Researcher: How does a nanobody grip a helical surface where aromatic rings lie among glutamates and lysines? It has to cover the rings without burying charges that have no partner. The target here is the plasmid stabilization system protein ParE from Eubacteriales.

Target sequence: MKYKIQHTLEAEEDLFQLAYYMIKEFQNSGAAEYFLNCYYQKAESLETFPFGYRGVSFEYRGYEIRLKPYDTYNIFFVVDTETQTVTILRVLKDRQDWAAILFEDDEYHFK

Starting nanobody: EVQLVESGGGTVQPGGSLRLSCEVSGTTFRIRSTGWDRQAPGKQRELVATIFRRGSIKYADSVKGRFAISRDKDKNTVYLEMNNLKPEDTAVYYCDVIRGSGIIEFGLESWGQGTQVTVSS

Modeller: Every structure and binding change here is a computational prediction rather than an observation. Numbering runs sequentially along each chain, with no antibody scheme. The nanobody starts out across the target helix bearing Glu13, Phe16, Tyr20 and Lys24, touching it with all three CDRs and part of the framework.

Researcher: What does F52R/D96S do to the starting nanobody?

Modeller: It ranks lower. Phe52 in CDR2 originally rests against target Phe16, Gln17 and Tyr20, while Asp96 in CDR3 forms a salt bridge with target Lys24. The mutant has no reliable pose, so its contacts are unknown. Losing either the ring or the negative charge could be responsible.

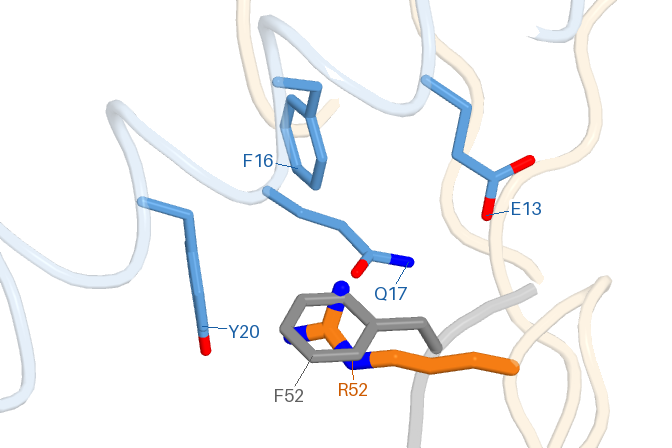
F52R beside target Glu13, Phe16, Gln17 and Tyr20, with the old side chain gray, the new one orange and target residues blue. Each close-up shows one of several predicted models, with close polar atoms joined by dashes; the description keeps to bonds found in a majority of the models.

Researcher: And R32S/F52W/D96E/I103H?

Modeller: That is predicted to weaken binding. It removes CDR1 Arg32, which pairs with target Glu13 and touches Phe16, and CDR3 Ile103, which lies against target Glu12, Leu15 and Tyr40. Binder positions 52 and 96 keep their chemistry but grow. With the mutant's placement uncertain, no single mutation can be blamed.

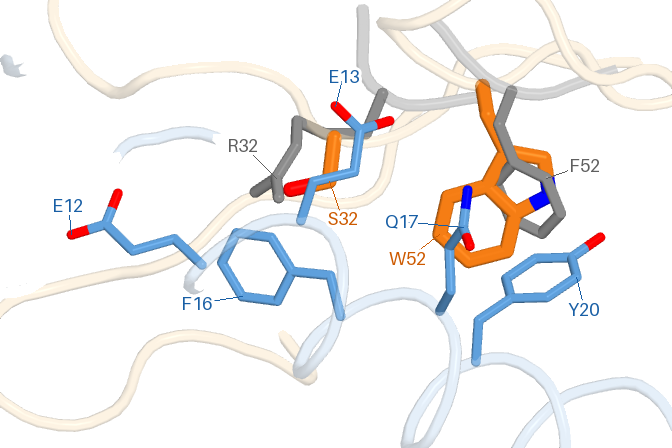
F52W and R32S near target Glu13, Phe16, Gln17 and Tyr20.

Researcher: What about D96G alone?

Modeller: It is computed to be unfavorable. Glycine has no side chain to replace the salt bridge from Asp96 to target Lys24, and it makes the backbone more flexible. No dependable pose emerges, but the result suggests that this charge pair matters.

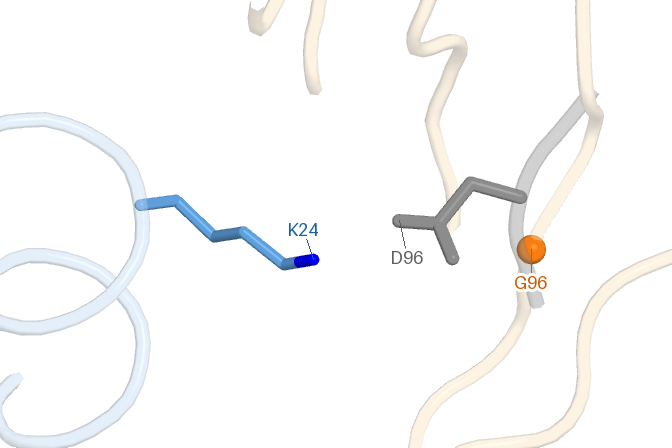
D96G beside target Lys24.

Researcher: How does R32H/S33F/T50L/I103D fare?

Modeller: This mutant ranks lower, with its geometry unresolved. In the starting design, CDR1 Ser33 grazes target Phe16 and Tyr20, and CDR2 Thr50 hydrogen-bonds to Tyr20. Larger replacements might crowd those rings. The Arg32 salt bridge is probably lost too, and Asp103 would bring an acid near target Glu12.

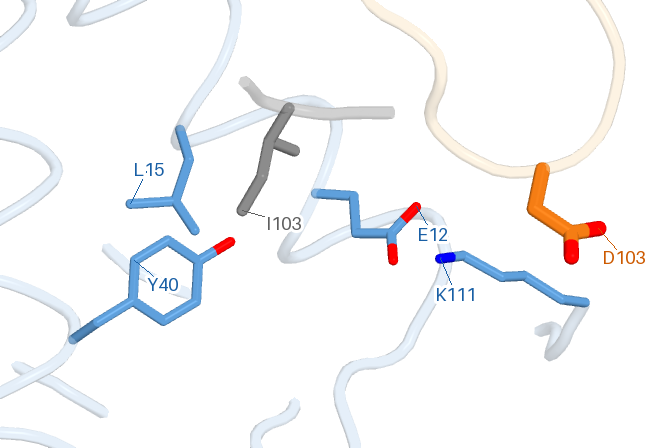
I103D laid onto the earlier design's pose, with target Glu12, Leu15, Tyr40 and Lys111.

Researcher: What happens with T50M/R54K, both in CDR2?

Modeller: Binding is predicted to weaken. Methionine lacks the hydroxyl that Thr50 offers target Tyr20. Lysine keeps the charge of Arg54, which lies along target Glu10 and Glu13, but has a different shape. The new contacts are too uncertain to separate these effects.

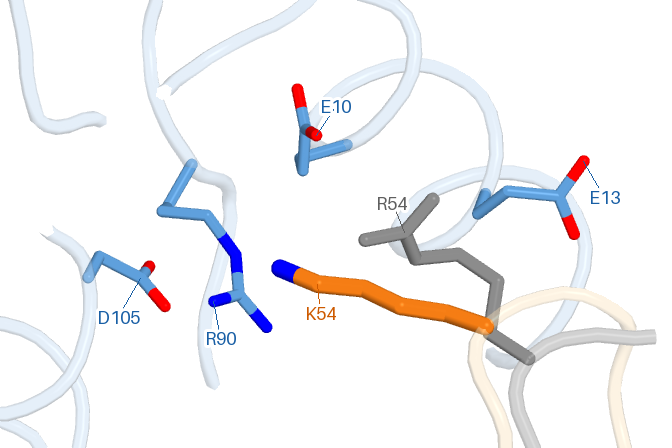
R54K with target Glu10, Glu13, Arg90 and Asp105.

Researcher: And T50L by itself?

Modeller: It ranks lower. Thr50 both touches and hydrogen-bonds to target Tyr20, whereas leucine is bulkier and has no polar group. There is no trustworthy pose, but a preference for a small, polar side chain would fit the methionine mutant as well.

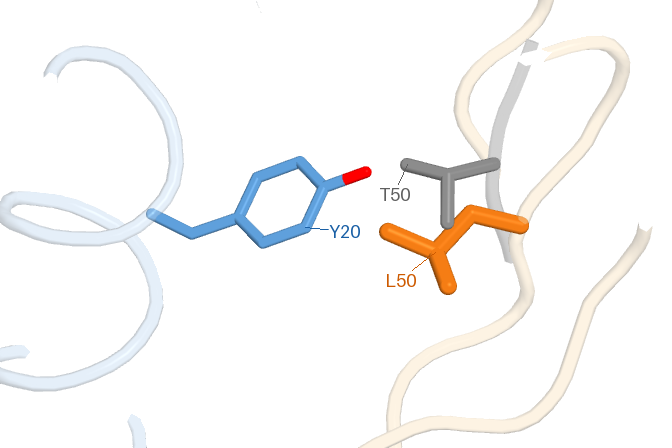
T50L beside target Tyr20.

Researcher: What comes of R32H/F52Y/R54Y/I104V?

Modeller: The combination is computed to be unfavorable. It removes two binder arginines next to target Glu13, adds a hydroxyl to the packed Phe52 ring, and shortens CDR3 Ile104, which only brushes target Tyr40. Poorer charge matching is one possibility, though the mutant cannot be placed with confidence.

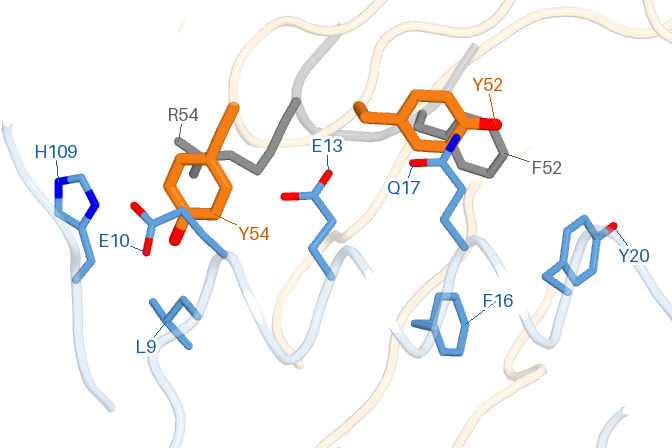
R54Y and F52Y near target Glu10, Glu13, Phe16 and Tyr20.

Researcher: How about S33T/D96N/I103F/I104T?

Modeller: It ranks lower, so the starting design remains the running best. Neutral Asn96 cannot form the salt bridge to target Lys24, a plausible cost given D96G. But the binder also gains bulk at 103 and alters its light contacts at 33 and 104, and no clear pose shows which matters.

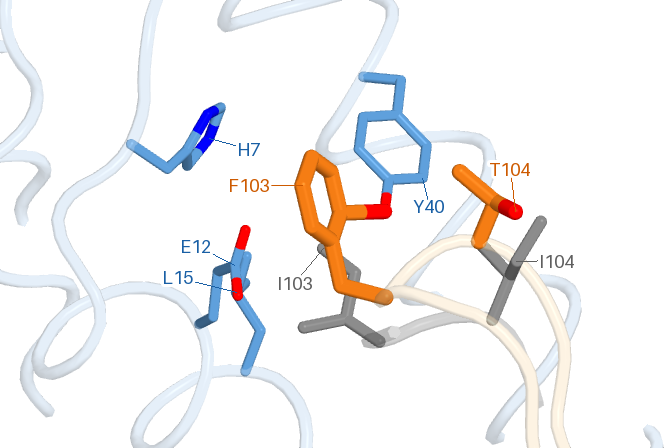
I103F and I104T with target His7, Glu12, Leu15 and Tyr40.

Researcher: What does E109Y do?

Modeller: It is predicted to weaken binding. Glu109 in CDR3 is another salt-bridge partner of target Lys24. Where the tyrosine would settle is unclear, but the result suggests that this lysine is better served by a carboxylate than by a neutral ring.

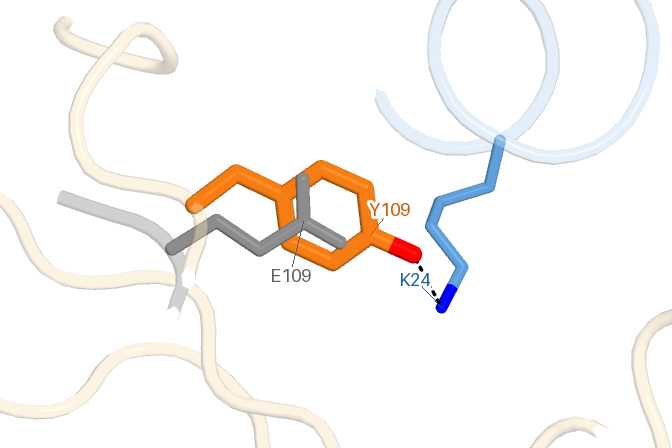
E109Y beside target Lys24.

Researcher: And F29S/S33T/R53S/R54L?

Modeller: This mutant ranks higher and becomes the running best. Thr33, a methyl group larger than serine, now packs against target Phe16 and Tyr20. In CDR2, Arg53 hardly reaches target Glu13, whereas Ser53 hydrogen-bonds to it through both backbone and side chain. Leu54 keeps the contacts with target Glu10 and Glu13, adds Leu9, and makes a backbone hydrogen bond to Glu13. Position 29 in CDR1 has no lasting contact either way. A closer fit to the helix may explain the gain, but no mutation is isolated, and all four carry forward.

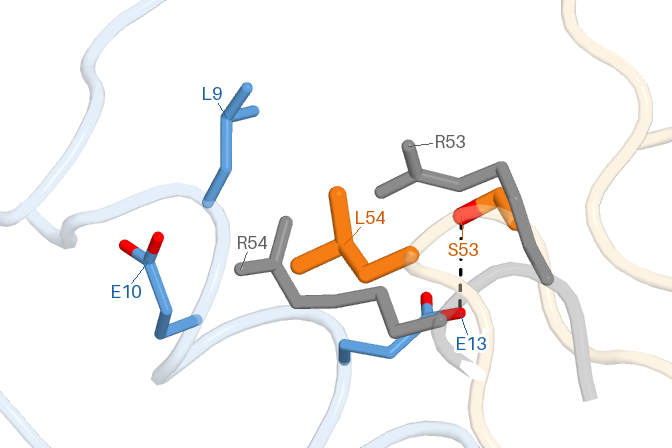
R54L and R53S with target Leu9, Glu10 and Glu13.

Researcher: On that background, what does F52Y/D96S/I103R/E109R do?

Modeller: It ranks far lower. Binder Asp96 and Glu109 both pair with target Lys24, and here one turns neutral and the other positive, which could repel the lysine. The mutations also alter Phe52 and put a charge at 103, where isoleucine now touches target His7, Glu12 and Leu15. Without a credible pose, their shares are unknown.

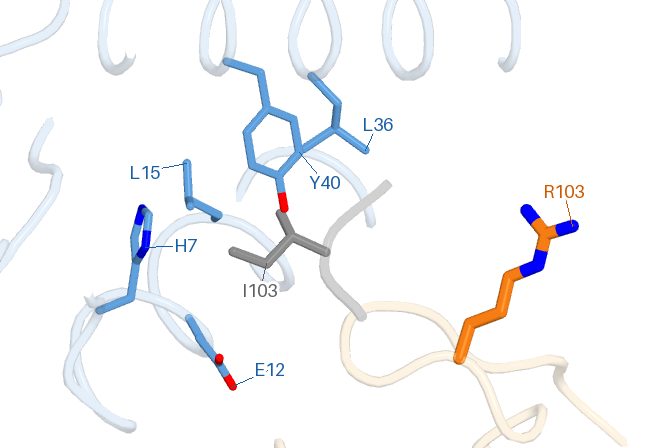
I103R laid onto the earlier design's pose, near target His7, Glu12, Leu15 and Tyr40.

Researcher: What about I103E alone?

Modeller: It is computed to be unfavorable. The packing of Ile103 against target His7, Glu12 and Leu15 disappears, and glutamate only skims target Tyr40. Binder Ile104 picks up target Leu15, while binder Lys58 loses target Tyr21. A partly hydrophobic patch that already holds an acid probably suits another carboxylate poorly.

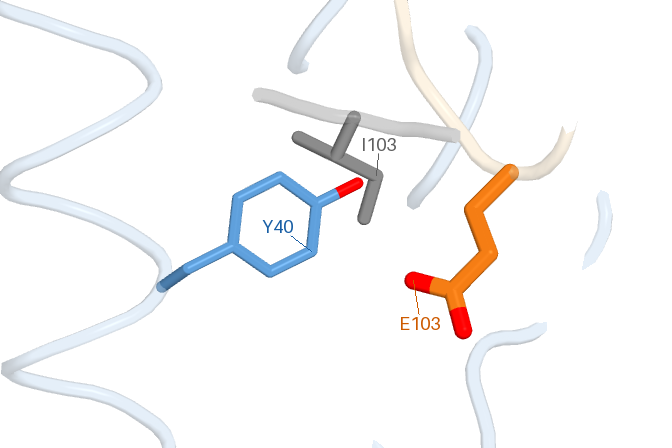
I103E near target Tyr40, with the old binder laid onto the new pose.

Researcher: How does R32H/T50R/I103P/I104V compare?

Modeller: It ranks lower than the running best, and its binding mode is uncertain. Histidine probably gives up the Arg32 salt bridge to target Glu13, and Arg50 brings a long, charged chain where threonine meets target Tyr20. Proline could bend CDR3, while valine trims a side chain that now rests on target Tyr40. Any of these might contribute.

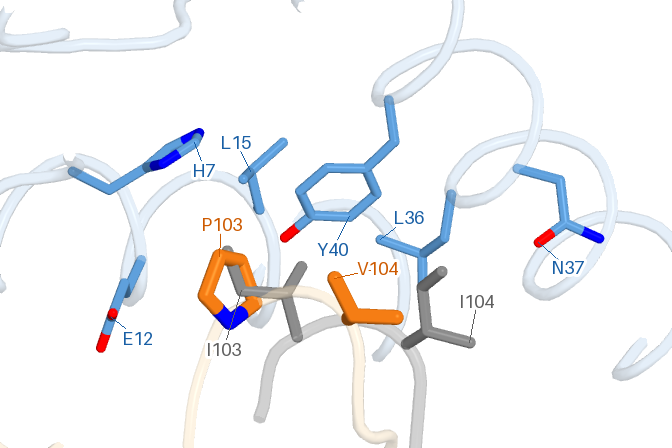
I103P and I104V near target His7, Glu12, Leu15 and Tyr40.

Researcher: What happens with I57T/I104Y?

Modeller: The pair is predicted to strengthen binding, and both mutations join the running best. Where Ile104 contacts only target Tyr40, Tyr104 reaches His7, Tyr39 and Tyr40. Binder Phe106 gains target Tyr20 but loses Leu36, and binder Ile103 loses target Leu15. Position 57 in CDR2 makes no persistent contact before or after. Broader aromatic packing is a plausible cause, although I104Y is not tested alone.

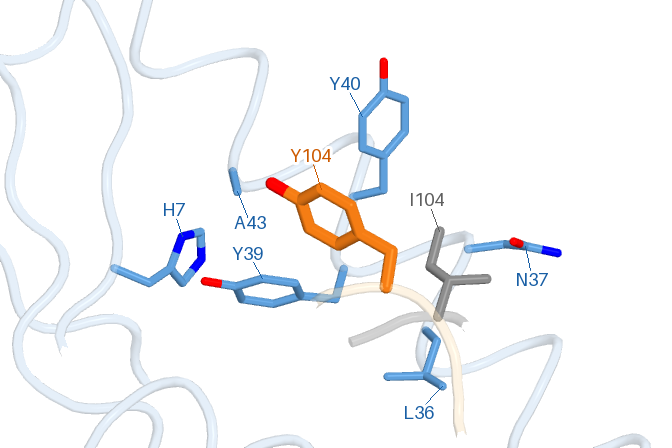
I104Y with target His7, Tyr39, Tyr40 and their neighbors.

Researcher: And T33K/G55P/D96T/Y104E?

Modeller: That is computed to be strongly unfavorable. Charges replace Thr33, against target Phe16 and Tyr20, and Tyr104, against target His7, Tyr39 and Tyr40. Thr96 cannot form a salt bridge with target Lys24, and proline may strain CDR2 where Gly55 passes target Glu13. No reliable structure distinguishes these possible costs.

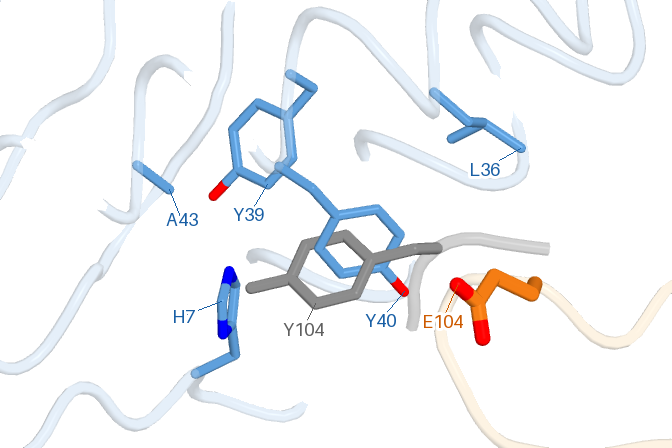
Y104E near target His7, Leu36, Tyr39 and Tyr40.

Researcher: What does F106L do?

Modeller: It ranks about the same, so the running best keeps Phe106. This CDR3 ring touches target Phe16, Ala19, Tyr20 and Ile23, while leucine retains only Ala19 and Ile23. Covering that aliphatic pair may be the position's main job.

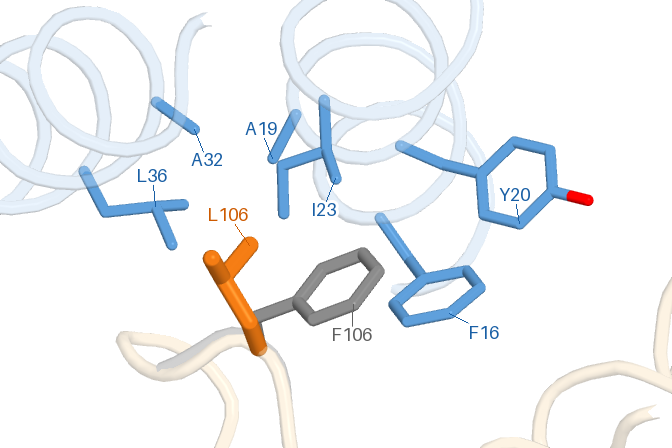
F106L with target Phe16, Ala19, Tyr20 and Ile23.

Researcher: And G102N?

Modeller: It ranks higher and is kept. Neither glycine nor asparagine at this CDR3 position holds a steady contact with the target. Elsewhere, framework Asp37 loses its salt bridge to target Lys24, and binder Tyr104 loses target His7. The contacts do not explain the gain.

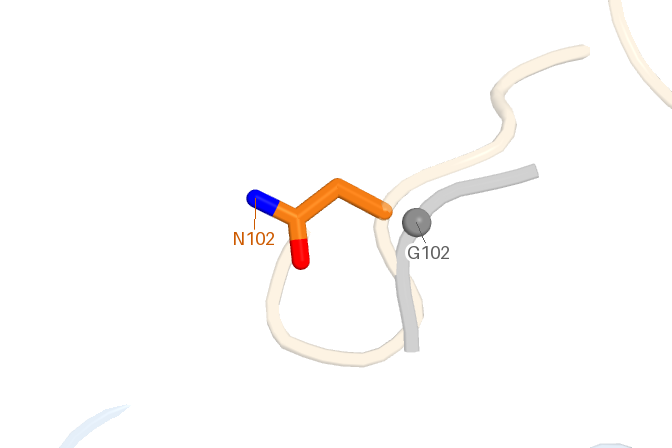
G102N, with no target residue close enough to be drawn.

Researcher: Which design is best overall?

Modeller: The one carrying F29S/S33T/R53S/R54L/I57T/G102N/I104Y. It ranks far higher than the start, and its interface is predicted with moderate confidence.

Final nanobody: EVQLVESGGGTVQPGGSLRLSCEVSGTTSRIRTTGWDRQAPGKQRELVATIFSLGSTKYADSVKGRFAISRDKDKNTVYLEMNNLKPEDTAVYYCDVIRGSNIYEFGLESWGQGTQVTVSS

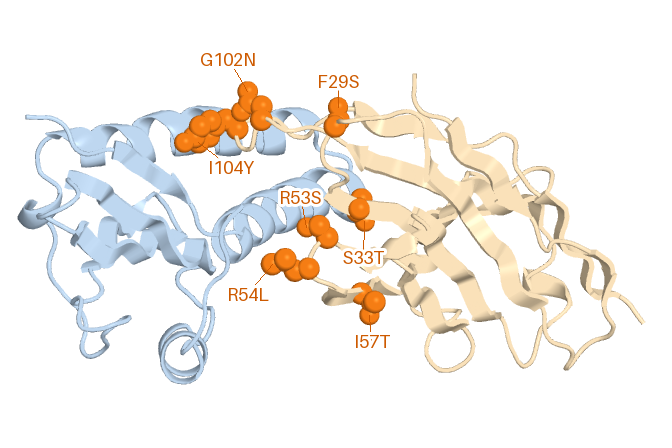
The final complex, with the target pale blue, the binder pale orange and side chains that differ from the start as orange spheres.

Researcher: So what does this target want from a binder?

Modeller: The predictions favor a snug cover over target Phe16 and Tyr20, supplied mainly by binder Thr33, Thr50, Phe52, Ile98 and Phe106. Position 50 seems to need a small, polar side chain, while 106 accepts either phenylalanine or leucine. Target Lys24 is best matched by acids at binder positions 96 and 109, though its bridge to Asp37 appears dispensable.

Around that core, the higher-ranking designs meet target Glu13 with hydrogen bonds from Ser53 and the Leu54 backbone, and target Tyr39 and Tyr40 with an aromatic ring at 104, although both features come from combined mutations. The predictions argue against removing the acid at 96 or 109, enlarging position 50, or replacing the hydrophobic Ile103 with a charged residue.